Shaping a helical minibinder against a Brassica F-box associated protein

A phenylalanine ends the target chain, and side chains from the starting binder's second and third helices gather around it. The target is an F-box associated domain-containing protein from Brassica, possibly just one domain of it, and the binder is a 94-residue miniprotein. Every complex here is a computed model, and every outcome is a prediction drawn from those models, with nothing measured.

Target sequence: MLISKRCVNECVVDDVLYSHDRVMNTLRAYDPNQKSWRVVEGVEELLARTICSDWSYTVRYGGNLALLFRRPGEIWCAEISLERRLGGEIWGKLSGVIRF

Starting binder: MEKRYKKLKKEVKKAYKYYKNKVSSSFIEYIFDHFRYLLDKMEKYIKKAKNAKSKKDKKFYEEKLKILLDLVEGFFENYKEYLKLIEKEKEKNN

Predicted structure:
């Protein structure tokens, strides 16, 4: 994995490392105790909207995760709340979109 | 907000100057281009807020600027931590 992709596509929220895999177009959460990545469920439609962007950033925002990405003539910020469910699944929910 | 913007712009420039001699320059150029793009957007919102003719419009631009500042400050802090780790790894491999 290129070092530049890691630095712009990763962030930590509530001590969990998240990564937006732009190749597979998935959001993943790393569990250091299990030493494994899990796919964050529930955000597939949102991530589909990032495909045409030439760049995106993943950043912590107010206890949530934010995706910044480019759309024609504007920048989108999609705020994602994260919830750990029974069985160790992590679900994301789009909680807001702001356009710049 | 303009004070926060000017401080952020200065900190980004300072970090670029420091790290460009310590890590890959193509990596620095890539990231700096993105920070420049984001900072340029902030400057435009600052100008729009200053030139707003109504309280509603001024508040709209100030809210957009605040959110963008919060996000980019967070990204910049995350990126600085990452650069420190890269610098440490290069010193170990000397």

All mutations are in the binder. Each mutant is built on and compared with the baseline, the best design up to that point.

1. Take tryptophan in place of Phe27, tyrosine in place of Leu71 and histidine in place of Phe75. On the target, Phe27 touches Ser4 and Cys7, Leu71 sits among Tyr61, Leu68 and Cys77, and Phe75 meets Val8 and Tyr57. Which way does modelled binding move? Prediction: Downward, so the baseline stands. No reliable pose emerges. Added bulk and polarity may suit these largely nonpolar contacts poorly, but no single mutation can be blamed.

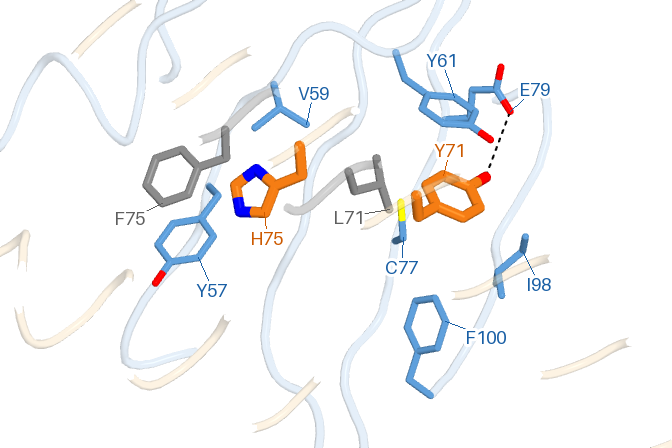
Tyrosine in place of Leu71 and histidine in place of Phe75 near target Tyr57, Tyr61 and Cys77, with old side chains gray, new ones orange and target residues blue. In every panel, a dashed line is a polar contact in that particular model; the description keeps to bonds found in a majority of the models.

2. Leu38, on the binder's second helix, rests against target Tyr57. Would isoleucine in place of Leu38 be a step backward? Prediction: No, a step forward, and this becomes the baseline. Ile38 meets target Trp55 and Ile75, while binder Lys41 gains a hydrogen bond to the backbone of target Gly73. Branching closer to the main chain probably fits this hydrophobic patch better.

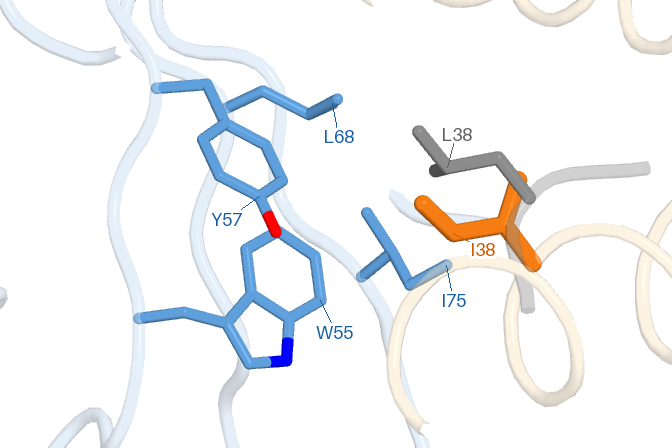
Isoleucine in place of Leu38, with target Trp55, Tyr57 and Ile75.

3. Consider threonine in place of Ile67, glutamine in place of Tyr79 and tyrosine in place of Leu85, all on the third helix. Ile67 touches target Ile98 and Phe100, Tyr79 has no lasting partner in this baseline, and Leu85 grazes target Ile3. How would you summarise the consequence? Prediction: Enhanced binding, and all three are kept. The binder shifts, and Thr67 retains target Phe100, Gln79 hydrogen-bonds to the backbone of target Cys7, and Tyr85 reaches target Val12 and Leu17. Binder Tyr19 also picks up target Met1 and Leu2. The wider footprint may explain the shared gain.

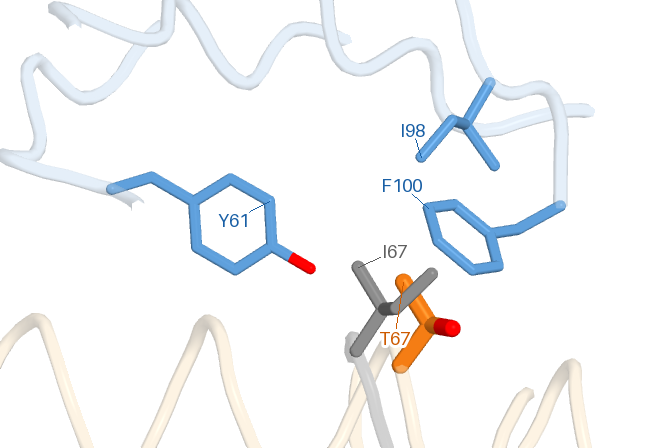
Threonine in place of Ile67, with target Tyr61, Ile98 and Phe100.

4. Binder Tyr37 lies against target Arg70 and Ile75, and binder Leu71 against target Tyr61, Cys77 and Phe100. Would tryptophan in place of Tyr37, with asparagine in place of Leu71, be expected to mature affinity? Prediction: No, affinity erodes sharply, and the pair is discarded. The model gives no trustworthy placement. Burying a polar amide in a hydrophobic pocket is a plausible cost, though the tryptophan may contribute.

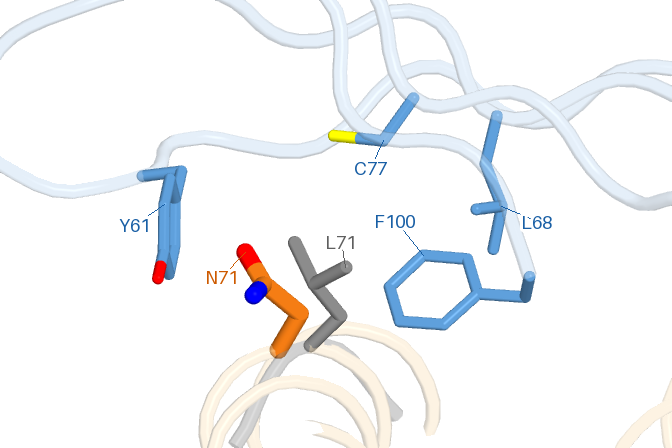
Asparagine in place of Leu71, laid onto the baseline's pose beside target Tyr61, Leu68, Cys77 and Phe100.

5. Assume leucine in place of Phe32, which touches target Ile3, and arginine in place of Tyr45, which touches target Phe100. Is binding predicted to drop? Prediction: Yes, it drops, and the baseline holds. Both new residues keep those partners, but binder Tyr19 loses target Met1, and binder Phe27 loses target Ile3 and Ser4. A looser hold on the target's N-terminus may be responsible.

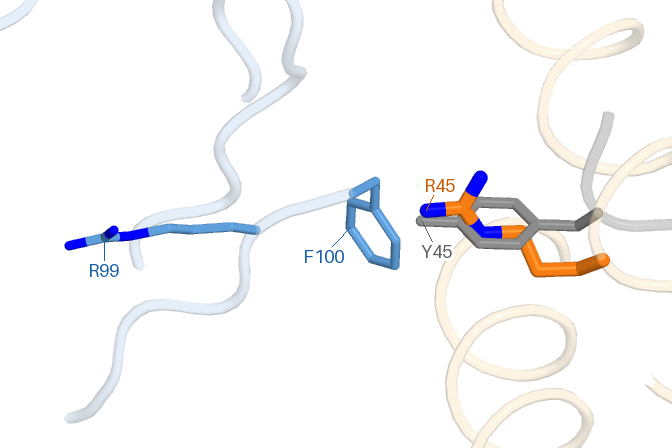
Arginine in place of Tyr45, with target Arg99 and Phe100.

6. The binder's Leu68 leans on target Phe100, while its Tyr82 touches target Cys7 and Leu17 and hydrogen-bonds to Glu10. Where does computed binding go with asparagine in place of Leu68 and phenylalanine in place of Tyr82? Prediction: Steeply downward, so neither stays. Without a dependable pose, we can only suspect the loss of leucine's nonpolar surface, tyrosine's hydroxyl, or both.

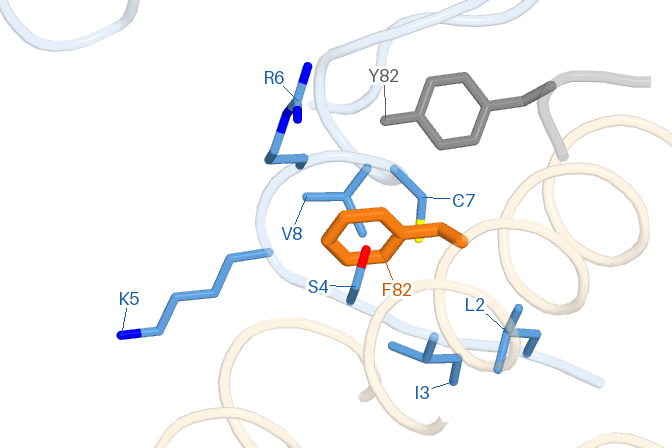
Phenylalanine in place of Tyr82, overlaid on the baseline's pose near target Ile3, Arg6 and Cys7.

7. Binder Lys41 lies along target Ile75 and Phe100 and hydrogen-bonds to the target backbone at Gly73 and Phe100; binder Gln79 bonds to it at Cys7. Would isoleucine in place of Lys41 and phenylalanine in place of Gln79 be a setback? Prediction: Yes, binding worsens greatly, and both are dropped. The binder repositions, with Ile41 on target Ile75 and Phe79 on target Val8. Neither side chain can replace the lost hydrogen bonds, which likely matters.

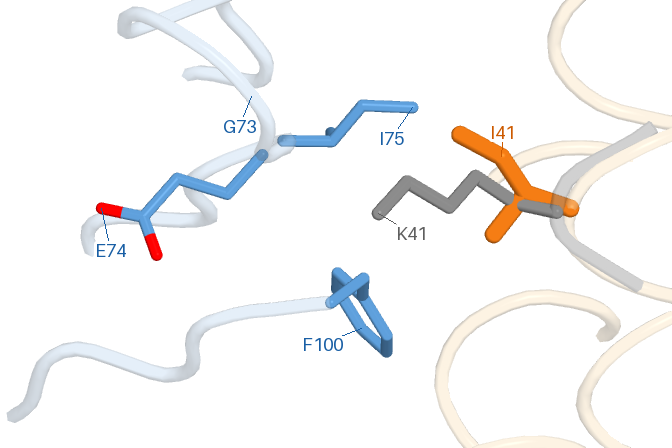
Isoleucine in place of Lys41, with target Gly73, Ile75 and Phe100.

8. Now take phenylalanine in place of Tyr19 and glutamate in place of Tyr37. Tyr19 covers target Met1 through Ile3, hydrogen-bonding to the backbone there, and Tyr37 touches target Arg70 and Ile75. What is the net effect? Prediction: Essentially unaltered binding, and the baseline remains. Phe19 keeps only target Ile3, while Glu37 forms a salt bridge with target Arg70 and a hydrogen bond with Trp55. Gains and losses may cancel.

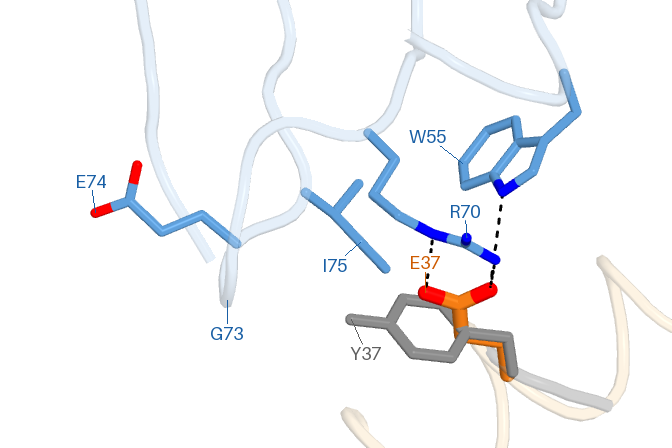
Glutamate in place of Tyr37, with target Trp55, Arg70 and Ile75.

9. The binder's Tyr30 hydrogen-bonds to the backbone of target Asp54; its Ile31 touches target Ile3 and makes a backbone hydrogen bond to Tyr57. Would aspartate in place of Tyr30 and threonine in place of Ile31 count as affinity-maturing in the model? Prediction: Yes, affinity matures, and both join the baseline. Asp30 has no persistent partner, Thr31 keeps target Ile3, and binder Phe27 gains target Val8. These contacts do not readily explain the improvement.

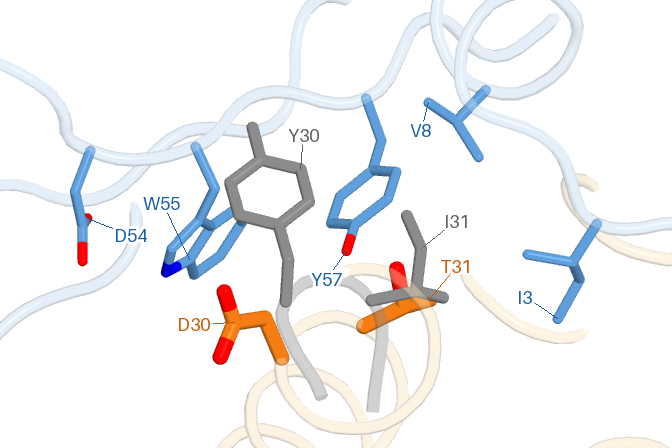
Aspartate in place of Tyr30 and threonine in place of Ile31, with target Ile3, Asp54 and Tyr57.

10. Suppose we put isoleucine in place of His34 and serine in place of Tyr37. His34 touches target Trp55 and hydrogen-bonds to Tyr57, while Tyr37 rests on target Ile75. Is binding expected to fall? Prediction: No, it stays about level, and neither is adopted. Ile34 meets target Val8, Trp55 and Tyr57, while Ser37 only skims the surface. Nonpolar packing perhaps compensates for the missing hydrogen bond.

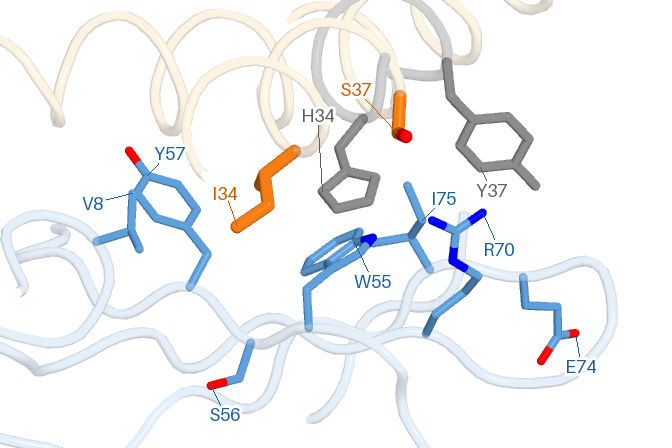
Isoleucine in place of His34 and serine in place of Tyr37, with target Val8, Trp55, Tyr57 and Ile75.

11. Consider phenylalanine in place of both Tyr37 and Leu71, and alanine in place of Asn78. Their respective target contacts are Ile75, the pocket of Tyr61, Cys77 and Phe100, and Arg60. Which direction does predicted binding take? Prediction: Far downward, leaving the baseline in place. Phe37 keeps target Ile75 and Ala78 loses steady contact. Phe71 trades target Tyr61 and Phe100 for Val59, Ala66 and Leu68. A rigid ring may fit here less well than leucine, although this mutant cannot isolate that.

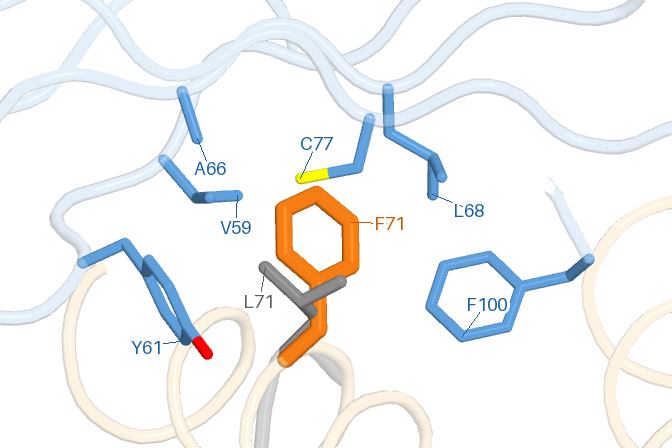
Phenylalanine in place of Leu71, with target Val59, Tyr61, Leu68 and Cys77.

12. Binder Tyr19 hydrogen-bonds along the target backbone from Met1 to Ile3, and binder Phe32 touches target Ile3. Would tryptophan in place of Tyr19 and histidine in place of Phe32 be a step backward? Prediction: No, more like standing still, so the baseline is unchanged. Trp19 covers the same stretch without the hydrogen bonds, and His32 finds no regular partner. The broad indole surface may make up the difference.

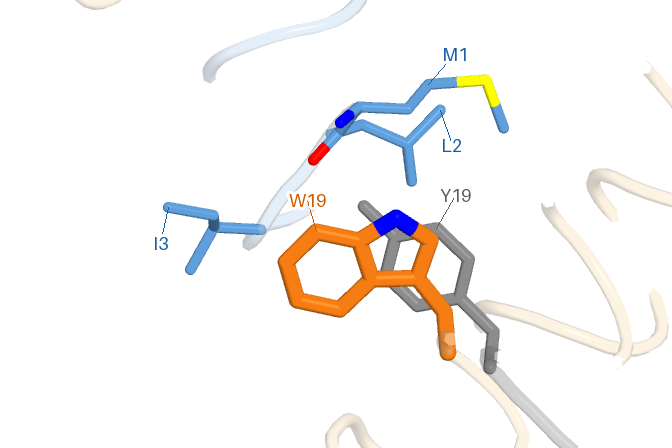
Tryptophan in place of Tyr19, with target Met1, Leu2 and Ile3.

13. Binder Lys64 touches target Phe100 and hydrogen-bonds to the backbone of Arg99; binder Tyr85 sits on target Val12 and Leu17. How would you sum up arginine in place of Lys64 with phenylalanine in place of Tyr85? Prediction: Much the same binding, and neither is kept. Arg64 preserves lysine's contacts and adds target Ile98, while Phe85 adds target Tyr30 and Pro32. These conservative mutations seem to do the old jobs, with little return on the extra contacts.

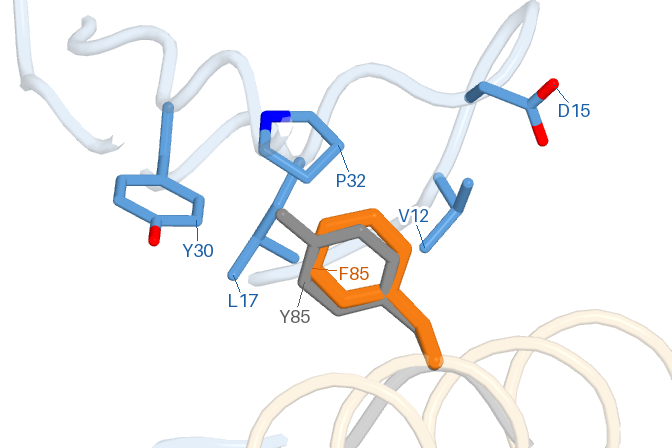
Phenylalanine in place of Tyr85, with target Val12, Leu17, Tyr30 and Pro32.

14. Binder Tyr37 meets target Ile75, and binder Phe75 meets target Val8, Tyr57 and Val59. Would phenylalanine in place of Tyr37 and leucine in place of Phe75 mature the computed affinity? Prediction: Yes, it improves, giving a new baseline. Phe37 touches target Arg70 and Ile75, and Leu75 keeps target Tyr57 and Val59. Leucine may settle more comfortably there, but binder Gln79 and Tyr82 lose hydrogen bonds, so the contacts offer no clear explanation.

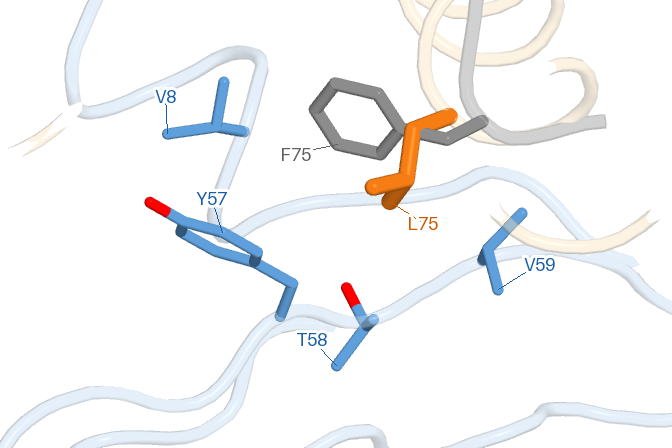
Leucine in place of Phe75, with target Val8, Tyr57 and Val59.

15. Assume asparagine in place of Gly74, which only brushes target Val59. Is binding predicted to drop? Prediction: No, it holds roughly level, and glycine stays. Asn74 hydrogen-bonds to the backbone of target Arg60. That bond may merely repay the cost of stripping water from the amide.

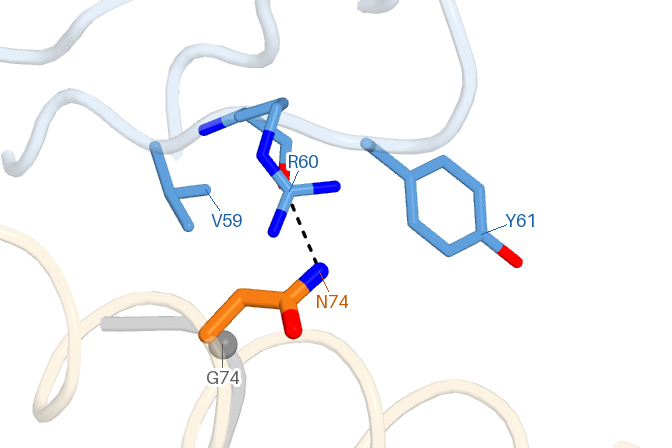
Asparagine in place of Gly74, with target Val59, Arg60 and Tyr61.

16. Take leucine in place of Lys41, phenylalanine in place of Thr67 and tryptophan in place of Leu83. Lys41 bonds to the target backbone at Gly73 and Phe100, Thr67 touches that same Phe100, and Leu83 has no stable target partner. Which way does modelled binding go? Prediction: Sharply downward, and the mutant is set aside. In a shifted pose, Leu41 touches target Phe100 without hydrogen bonding, Trp83 remains unengaged, and Phe67 spreads over target Tyr61, Cys77, Ile98 and Phe100. Losing lysine's bonds and crowding binder Leu71 are both plausible causes.

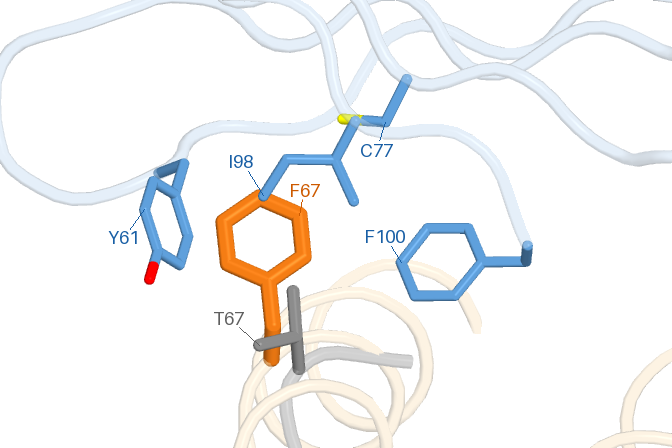
Phenylalanine in place of Thr67, with target Tyr61, Cys77, Ile98 and Phe100.

17. Consider isoleucine in place of Phe37, arginine in place of Leu75 and phenylalanine in place of Tyr85. Their respective target partners are Arg70 and Ile75, Tyr57 and Val59, and Val12 and Leu17. Would this set the binder back? Prediction: Yes, a long way, so the baseline stands. Ile37 adds target Trp55, Phe85 adds target Tyr30 and Pro32, and Arg75 hydrogen-bonds to the target backbone at Cys7, Glu10 and Thr58. Burying arginine's charge may cost more than those bonds return, though the other mutations cannot be excluded.

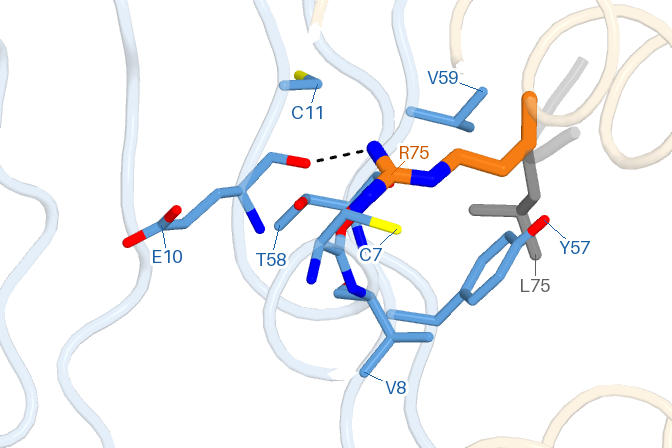
Arginine in place of Leu75, with target Cys7, Glu10, Tyr57, Thr58 and Val59.

18. Take valine in place of Tyr19, tryptophan in place of Leu71 and phenylalanine in place of Tyr85. On the target, Tyr19 holds the N-terminus, Leu71 sits among Tyr61, Leu68, Cys77 and Phe100, and Tyr85 covers Val12 and Leu17. What is the overall consequence? Prediction: Greatly reduced binding, and none is retained. Val19 disengages, Phe85 broadens its contacts, and Trp71 additionally reaches target Val59, Ala66 and Ile98. An overfilled pocket and a released N-terminus could each contribute.

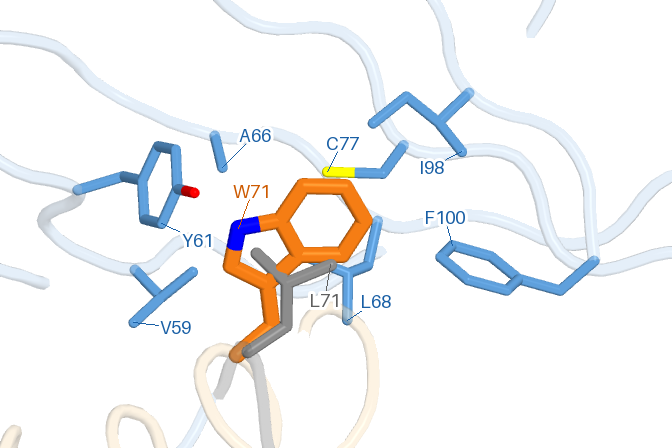
Tryptophan in place of Leu71, with target Val59, Tyr61, Leu68, Cys77 and Phe100.

The best design is mutant 14, predicted to bind far better than the start, with a confidently modelled interface. It carries the new residues Asp30, Thr31, Phe37, Ile38, Thr67, Leu75, Gln79 and Tyr85.

Final binder: MEKRYKKLKKEVKKAYKYYKNKVSSSFIEDTFDHFRFILDKMEKYIKKAKNAKSKKDKKFYEEKLKTLLDLVEGLFENQKEYLKYIEKEKEKNN

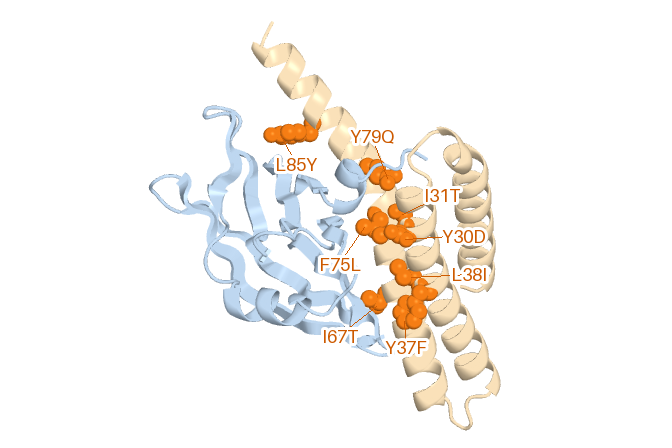
The whole final complex, with the target pale blue, the binder pale orange and side chains that differ from the start as orange spheres.

So what does this target want? The predictions favor medium-sized aliphatic side chains at the centre: Ile38 against target Trp55 and Ile75, Leu71 in the pocket beside target Phe100, and Leu75 on target Tyr57 and Val59. Only Ile38 shows its benefit in isolation. Around this core, they favor Lys41 bonding to the target backbone, Tyr45, Thr67 and the binder's Leu68 surrounding target Phe100, and aromatic rings at binder positions 19, 27, 82 and 85 along the target's N-terminal region. Binder positions 34, 37, 64 and 74 appear more tolerant.

The predictions disfavor an aromatic or polar residue at binder position 71, a purely nonpolar one at 41, and histidine or arginine at 75, although each warning comes from mutants with several mutations. Overall they favor side chains whose size and polarity match the site, since extra contacts alone often leave predicted binding flat or lower.